The target is a RelE/ParE family toxin from a type II toxin-antitoxin system in Clostridium.

Target sequence: MQNTITYSPHYNKKINKIFDDLECISTARMARFLKSYINAIETITIYANSSSNPNEKRLQMLNYKFKFFDEYVLIYRISNSNIIKMRDIYSQNENYQEYI

Starting nanobody, numbered, like the target, straight along the chain shown: QVQLQESGGGLVQPGGSLRLSCIASGRTSGIFFMGWFRQVPGKERTFVSGIFLRSGSTYYVNSVKGRFTISRDRAKNTVYLQMNSLKPEDTAVYYCAAFDLAENKMYWGQGTQVTVSS

A model of the two together, with the target as the first chain:
């Protein structure tokens, strides 16, 4: 069974900014990110429920999941059936749970 | 949609050379990255080499640096992997991959077998 991921305009803006920034740093850093990102997306597509649960009950009740990859965290919500709504991406060094 | 078609695999002796080709067709305007991964049976698919299409920058894993060269023909939406000084350790199924940033989606070819037999 394969899940369908939908991406918000907000998410798309942030992921594009990350790629733009990484392109300025180095090709090696970009390659590391892309490899890890691809693996994370594939894992979510196949095993959406395997990602980390938030500690806060509010976020748990909203069916949020955190997928850690590279130095980032993907924040998505599992909707009905096989639909995943990708909500945001943050650096792991940020206080991301406070922003949700 | 993007379709990827690989070619150029085969059987070669150690020290030999092969050139892989990957043609992208369909809606290719959003492709940000094209490259090659390889997979040995029973193991995970691993990155080999890629080219980032906006910058033109290339990247290689350490085990193939100096032996493999990735290049692109922009007019044909084709990426080539020239593989020289092949070793038995390079034996794998080689997959072309393309990442479309606008769709946030990775596309894969069907794979082409490369066998380096001593």
């Amino acid at each position: 069974m394969q899940n369908t991921i939908t991406y918000s305009p907000h998410y798309n803006k942030k992921i594009n900014k990350i790629f733009d920034d990484l392109e300025c740093i180095s090709t090696a850093r970009m390659a590391r990110f892309l490899k890890s990102y691809i693996n994370a997306i594939e894992t979510i597509t196949i095993y959406a429920n395997s990602s980390s649960n938030p500690n806060e009950k509010r976020l748990q009740m909203l069916n949020y999941k955190f997928k850690f990859f590279d130095e980032y965290v993907l924040i998505y919500r599992i909707s009905n059936s096989n639909i995943i709504k990708m909500r945001d991406i943050y650096s792991q060094n940020e206080n991301y749970q406070e922003y949700i | 949609q993007v379709q990827l078609q690989e070619s150029g695999g085969g059987l070669v002796q150690p020290g030999g050379s092969l050139r892989l080709s990957c043609i992208a067709s369909g809606r290719t305007s959003g492709i940000f990255f094209m490259g090659w991964f390889r997979q040995v049976p029973g193991k995970e698919r691993t990155f080999v080499s890629g080219i980032f299409l906006r910058s033109g920058s290339t990247y290689y894993v350490n085990s193939v640096k100096g032996r493999f060269t990735i290049s692109r023909d922009r007019a044909k939406n084709t990426v080539y992997l020239q593989m020289n000084s092949l070793k038995p350790e390079d034996t794998a199924v080689y997959y072309c991959a393309a990442f479309d940033l606008a769709e946030n989606k990775m596309y894969w070819g069907q794979g082409t077998q490369v066998t380096v037999s001593s």

Every structure and every change in binding described here is computed; nothing has been measured.

Does putting aspartate in place of Ser57 and tyrosine in place of Asn104 reduce binding to the target? Yes, the prediction is a large reduction, and the starting design remains the running best. Ser57, in the second binding loop (CDR2), hydrogen-bonds to target Thr27 and rests against it. Asn104, in the third loop (CDR3), touches target Tyr7 and Tyr37 and hydrogen-bonds to Tyr37. The model finds no placement for the variant that it trusts, so the new contacts can't be read. One possible reason is that aspartate brings negative charge close to the target's acidic Asp20 and Glu23, but the two edits can't be separated.

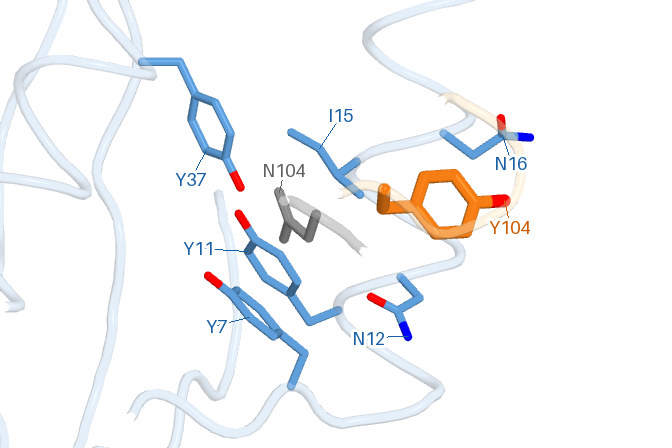
Tyrosine in place of Asn104, with the old side chain in gray, the new one in orange and target residues including Tyr7, Asn12 and Tyr37 in blue. Dashes in these pictures mark polar contacts in a single prediction; only those that persist from model to model count as bonds in the text.

Kindly let me know what you would expect leucine in place of Phe32, combined with asparagine in place of Tyr59, to do to the strength of binding, if anything. Probably weaken it, and by a lot, so the running best is unchanged. In the starting design, Phe32 in the first loop (CDR1) sits against target Phe19 and Met30, while Tyr59 in CDR2 covers Thr27, Ala28 and Ala31. The variant's pose is too uncertain to show what replaces those contacts. Both edits give up an aromatic ring over a largely nonpolar surface, which may be the trouble.

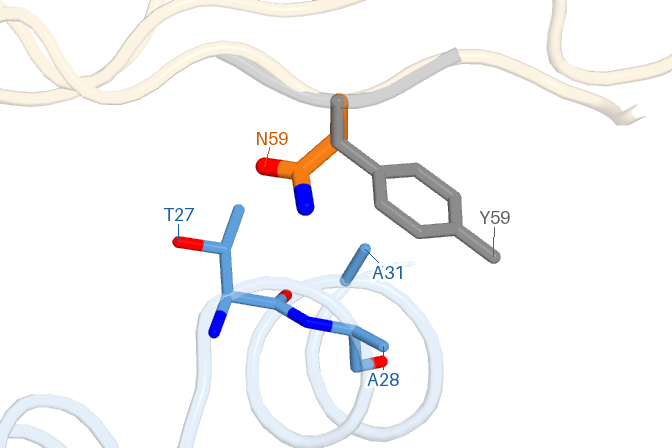
Asparagine in place of Tyr59, laid onto the earlier design's pose, near target Thr27, Ala28 and Ala31.

What is the net effect on binding when the running best is altered to carry isoleucine in place of Phe33 and serine in place of Phe52? A large net loss, according to the prediction, and the edits are not kept. Phe33, in CDR1, leans on target Leu34. Phe52, in CDR2, reaches further, touching Thr27, Met30, Ala31 and Leu34. No reliable pose emerges for the variant. Serine is small and polar, so it probably can't fill the space of a phenylalanine among those residues, though isoleucine's share of the loss is unknown.

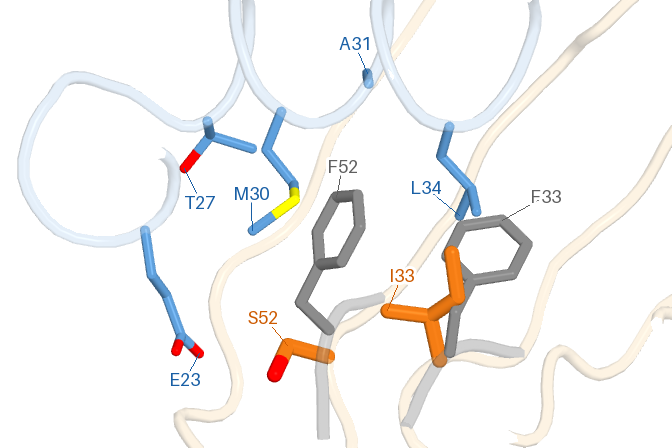
Serine in place of Phe52 and isoleucine in place of Phe33, laid onto the earlier design's pose, near target Thr27, Met30, Ala31 and Leu34.

And what's valine in place of Leu101 likely to do to binding? Likely diminish it, again by a wide margin, so the starting design still leads. Leu101 is in CDR3, where it nestles against target Asn16 and Phe19. This edit is made alone, so the predicted loss belongs to it. Valine is just as greasy but shorter, and may not reach the target as well; with no dependable pose for the variant, that stays a guess.

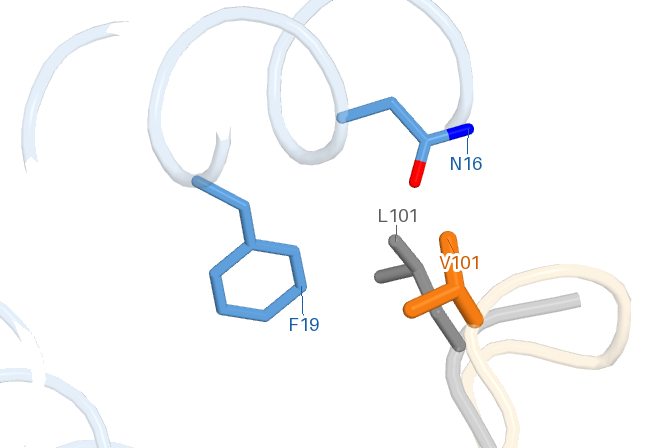
Valine in place of Leu101, near target Asn16 and Phe19.

Does leucine in place of Phe33, added to valine in place of Leu101, reduce binding to the target? Yes, a large drop is predicted, and the running best stands. Phe33 touches target Leu34, and Leu101 touches Asn16 and Phe19; the variant's own contacts can't be trusted. Since valine at 101 is predicted to do serious harm by itself, this result says little about leucine at 33, except that it doesn't rescue the design.

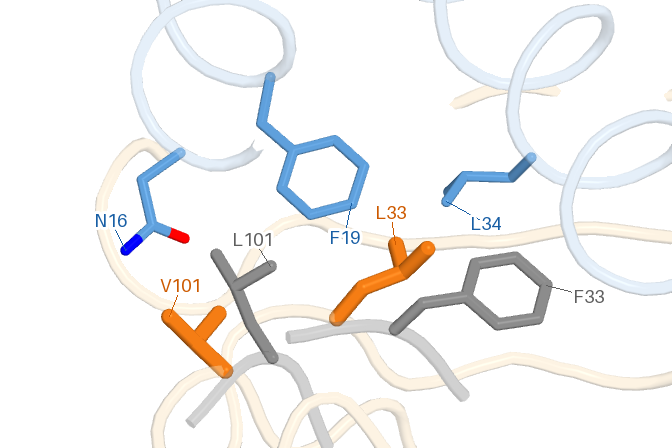
Valine in place of Leu101 and leucine in place of Phe33, near target Asn16, Phe19 and Leu34.

Suppose the running best takes leucine in place of Phe32 and aspartate in place of Phe99: what would you expect that to do to the strength of binding, if anything? Probably weaken it greatly, so neither edit is carried forward. Phe32 lies on target Phe19 and Met30. Phe99, in CDR3, lies on Phe19, Leu34 and Tyr37. The model commits to no pose for the variant. Aspartate would put a charge where a ring meets mostly nonpolar side chains, a plausible cause, although the change at 32 may contribute.

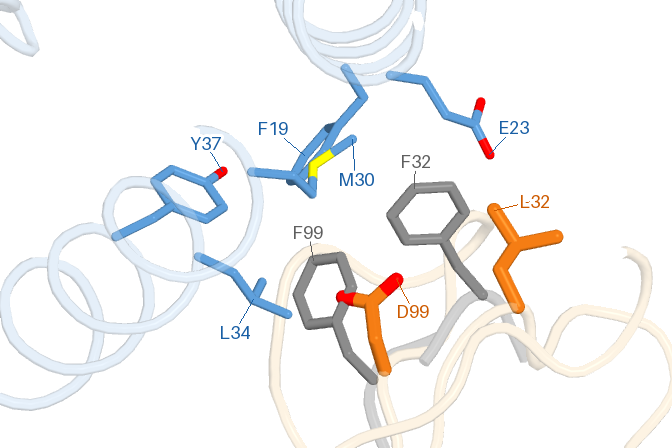
Aspartate in place of Phe99 and leucine in place of Phe32, laid onto the earlier design's pose, near target Phe19, Met30, Leu34 and Tyr37.

What is the net effect on binding when the running best is altered to have isoleucine in place of Ser57 and leucine in place of Phe99? A net loss, predicted to be large, and the starting design stays in front. Isoleucine can't make the side-chain hydrogen bonds that serine can, and Ser57 is hydrogen-bonded to target Thr27. Leucine keeps position 99 greasy but removes the ring that meets Phe19, Leu34 and Tyr37. The pose is unreliable, and the pair leaves open which edit matters more.

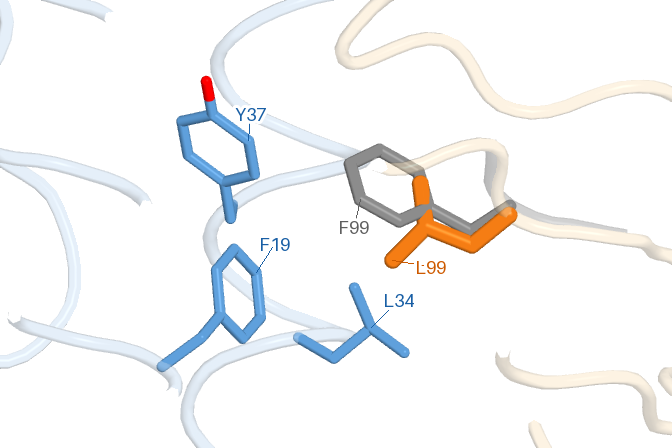
Leucine in place of Phe99, laid onto the earlier design's pose, near target Phe19, Leu34 and Tyr37.

What's tyrosine in place of Phe52 likely to do to binding? Likely diminish it, and severely, so Phe52 stays. The edit is made alone and amounts to one added hydroxyl group. Phe52 is surrounded by target Thr27, Met30, Ala31 and Leu34, and a polar group may be poorly accommodated there. The variant's pose is too doubtful to confirm this.

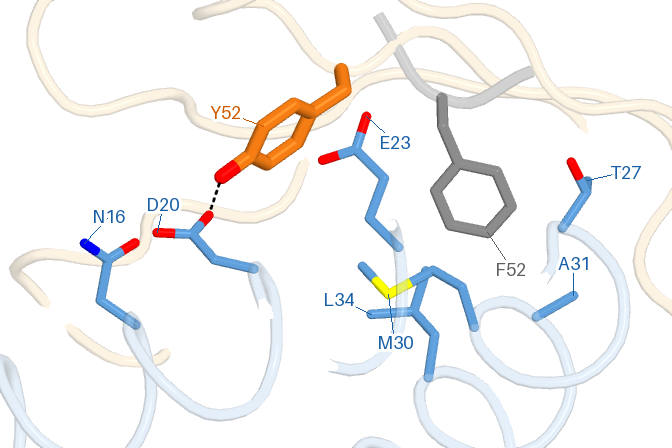
Tyrosine in place of Phe52, near target Thr27, Met30, Ala31 and Leu34.

Does the combination of lysine in place of Phe32 and valine in place of Asn104 reduce binding to the target? Yes, by a large predicted amount, and the running best is still the starting design. Lysine replaces a ring that sits on target Phe19 and Met30, and valine can't offer the side-chain hydrogen bonding available to Asn104, which is bonded to Tyr37. Either loss could matter. The model gives no firm pose from which to choose between them.

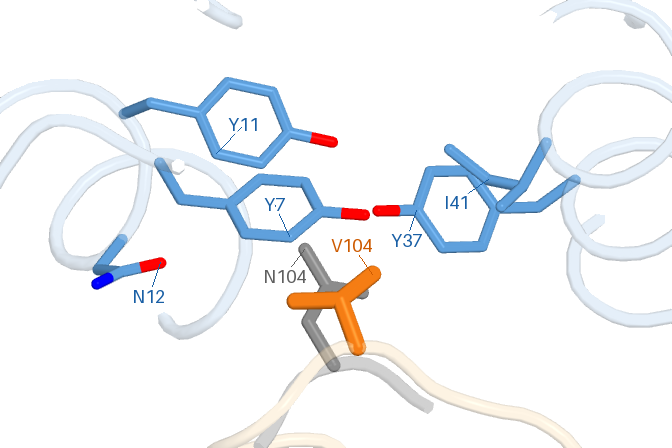
Valine in place of Asn104, near target Tyr7, Asn12 and Tyr37.

Kindly let me know what you would expect histidine in place of Asn104, paired with arginine in place of Met106, to do to the strength of binding, if anything. Probably strengthen it: the variant is predicted to bind better and becomes the running best. Histidine keeps the contact with target Tyr7 and the hydrogen bond to Tyr37, and adds contact with Tyr11 and a hydrogen bond to Asn12. Arginine still rests on Ile38, as methionine did, and forms a salt bridge with Glu42. Elsewhere, Arg54 loses its salt bridge with Glu23 and Ser57 its hydrogen bond to Thr27. The new polar and charged contacts in CDR3 probably outweigh those losses, but the credit can't be divided.

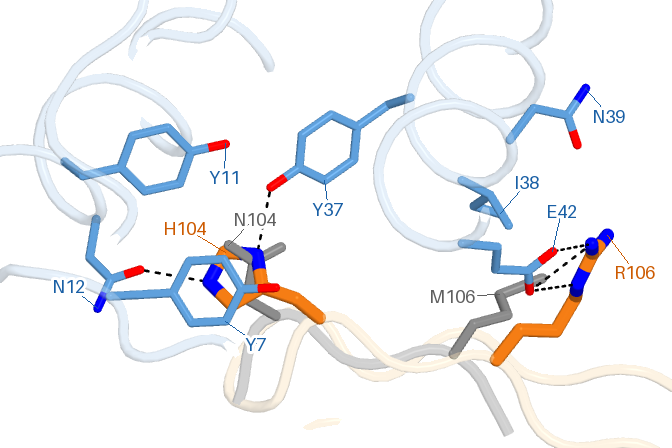
Histidine in place of Asn104 and arginine in place of Met106, near target Tyr7, Tyr11, Asn12, Tyr37, Ile38 and Glu42.

What is the net effect on binding when this new running best is altered to carry aspartate in place of both Gly56 and Ala102? A net gain is predicted, and both edits are carried forward. Gly56 is in CDR2 and Ala102 in CDR3, and neither has a steady contact with the target before or after the change. The contacts therefore don't explain the improvement, and nothing shows which aspartate is responsible.

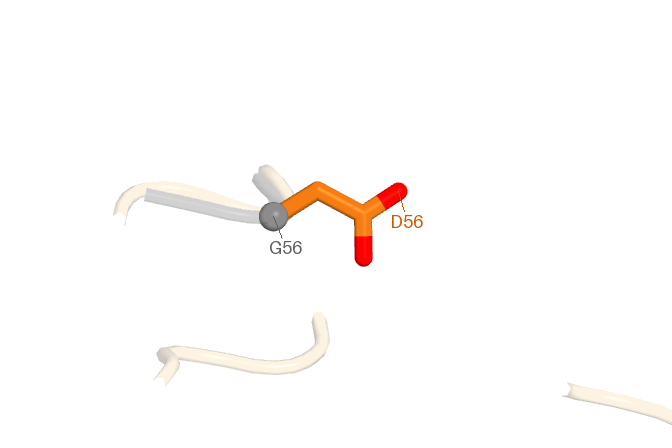
Aspartate in place of Gly56, with no target residue close enough to be drawn.

What's isoleucine in place of Phe32, along with phenylalanine in place of Leu101, likely to do to binding? Likely diminish it: the variant is predicted to be plainly worse, and the running best holds. Here the pose can be read. Phenylalanine at 101 keeps target Phe19 and adds Ile15 and Asn16. Isoleucine at 32 keeps Phe19 but loses Met30, and His104 loses Tyr11. The extra contact at 101 apparently doesn't make up for what goes missing.

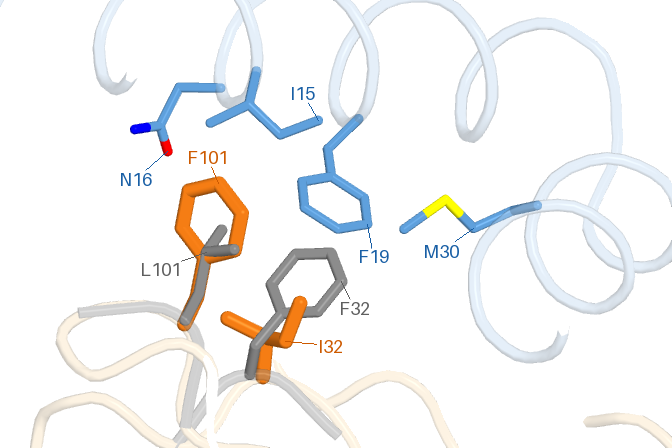
Phenylalanine in place of Leu101 and isoleucine in place of Phe32, near target Ile15, Asn16, Phe19 and Met30.

Does methionine in place of Phe52, together with proline in place of Arg54, reduce binding to the target? Yes, a large reduction is predicted, and neither edit is kept. Phe52 still covers Thr27, Met30, Ala31 and Leu34 in the running best, while Arg54 now has a salt bridge with target Asp20 and a hydrogen bond to Asn16. Proline has no charge to offer Asp20, a likely part of the problem. Methionine's part is unclear, and the variant's pose is not dependable.

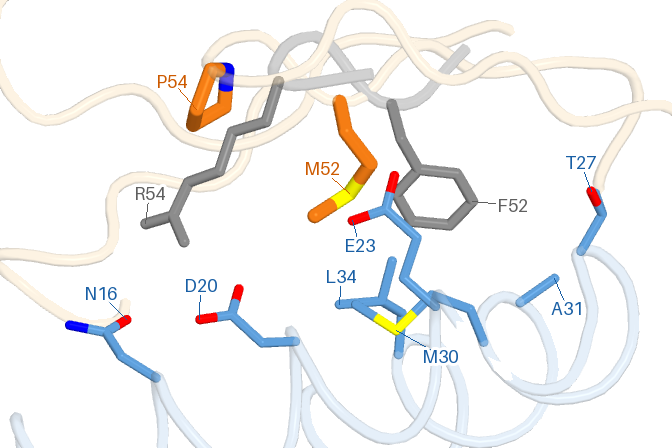
Methionine in place of Phe52 and proline in place of Arg54, near target Asn16, Asp20, Thr27, Met30, Ala31 and Leu34.

If alanine goes in place of Phe52, what would you expect to happen to the strength of binding, if anything? It probably weakens, by a large margin, and the running best is unchanged. This edit is made alone, and its pose is readable. Alanine only grazes target Glu23 and Met30, where phenylalanine touched four residues. The binder's Phe32, Phe33 and Leu101 pick up some new contacts with Leu34, Met30 and Ile15, but these seem not to compensate for the missing bulk.

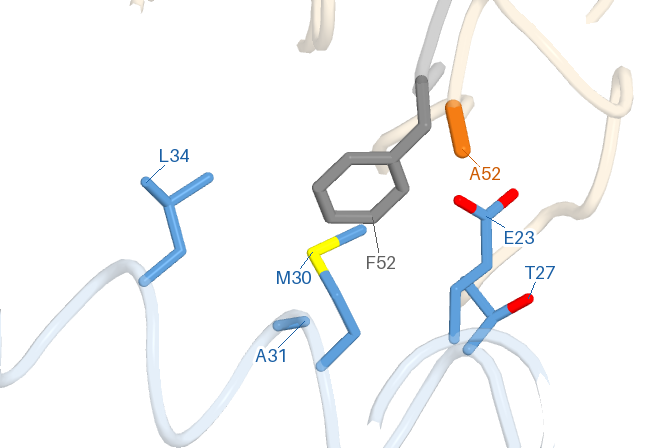
Alanine in place of Phe52, near target Thr27, Met30, Ala31 and Leu34.

What is the net effect on binding when the running best is altered to give the variant with glutamate in place of Phe33? A net gain, by prediction, so glutamate is carried forward. It still lies against target Leu34, as phenylalanine did. Around it, Arg54 gains a salt bridge with Glu23 but loses its hydrogen bond to Asn16, Tyr59 lets go of Ala28, and Arg106 loses its salt bridge with Glu42. That mixed exchange doesn't clearly account for the improvement.

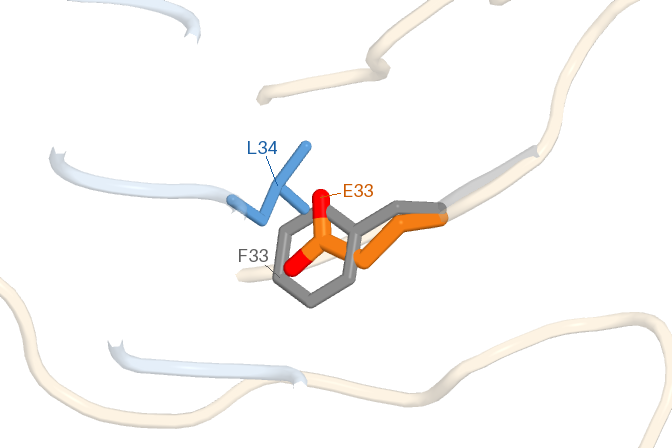
Glutamate in place of Phe33, near target Leu34.

What's asparagine in place of His104, with methionine in place of Arg106, likely to do to binding? Likely diminish it; the prediction is plainly worse, and the running best stays. These edits restore the starting residues at both positions. Asparagine keeps Tyr7 and Tyr37 but loses histidine's contact with target Tyr11 and hydrogen bond to Asn12. Methionine rests on Ile38, just as Arg106 does here. The visible losses are thus at 104, though the edits were not tried separately.

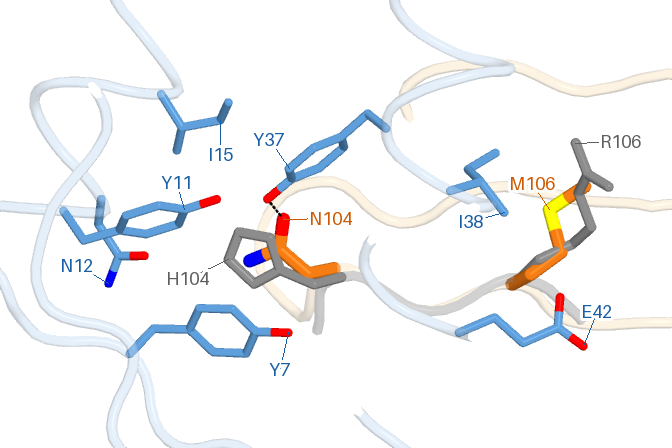
Asparagine in place of His104 and methionine in place of Arg106, near target Tyr7, Tyr11, Asn12, Tyr37 and Ile38.

Does lysine in place of Arg54, combined with phenylalanine in place of Arg106, reduce binding to the target? Yes, and the predicted reduction is large, so both arginines stay. Lysine keeps the salt bridge with target Asp20 but loses the one with Glu23. Phenylalanine still rests on Ile38, though without arginine's positive charge. Less favorable charge pairing with an acidic patch may be to blame, but the few contacts that change hardly explain so large a drop.

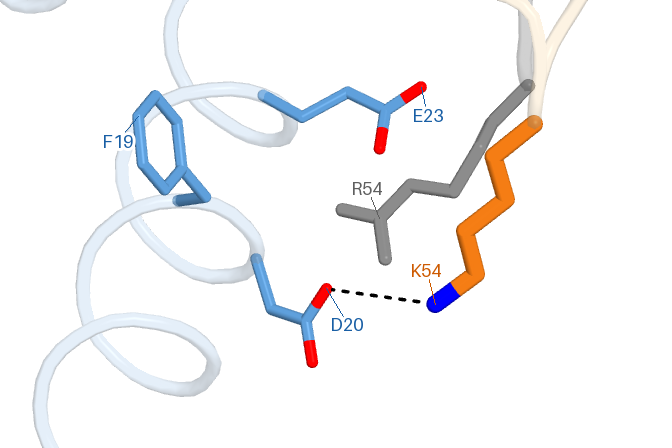
Lysine in place of Arg54, near target Phe19, Asp20 and Glu23.

The overall best is therefore the variant with Glu33, Asp56, Asp102, His104 and Arg106, predicted to bind far better than the starting nanobody.

Final sequence: QVQLQESGGGLVQPGGSLRLSCIASGRTSGIFEMGWFRQVPGKERTFVSGIFLRSDSTYYVNSVKGRFTISRDRAKNTVYLQMNSLKPEDTAVYYCAAFDLDEHKRYWGQGTQVTVSS

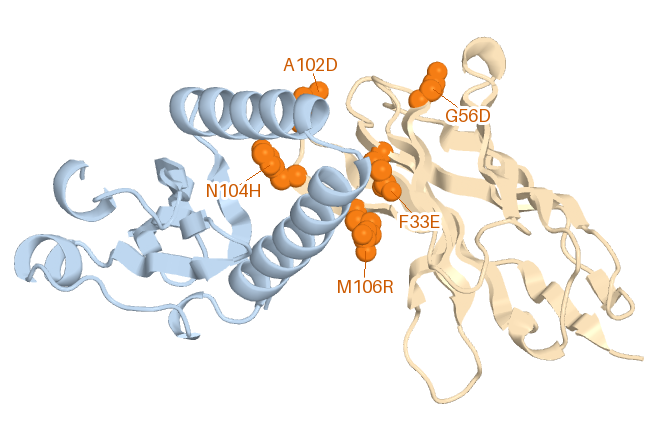
The whole final complex, with the target in pale blue, the binder in pale orange and the side chains that differ from the start as orange spheres.

What the predictions favor is a greasy core with polar and charged contacts around it. Phe52 is the firmest lesson: tyrosine and alanine each do great harm alone, so this position seems to want a large ring with no hydroxyl, set among target Thr27, Met30, Ala31 and Leu34. Leu101 matters too, since valine alone is costly there; phenylalanine was tried only alongside a change at 32. Phe32 and Phe99 look best left aromatic against Phe19 and its neighbors, and Ser57 and Tyr59 best left alone, but those replacements were tested only in pairs.

At the edge, Arg54 suits the target's acidic Asp20 and Glu23, and neither proline nor lysine served in the pairs tried. Histidine at 104 with arginine at 106 is favored as a pair, with histidine's reach to Tyr11 and Asn12 the most visible benefit. Glutamate at 33 is favored on its own, and aspartates at 56 and 102 together, for reasons the contacts don't reveal. The things to avoid are shrinking or adding polarity at Phe52, shortening Leu101, and giving up the positive charge at Arg54.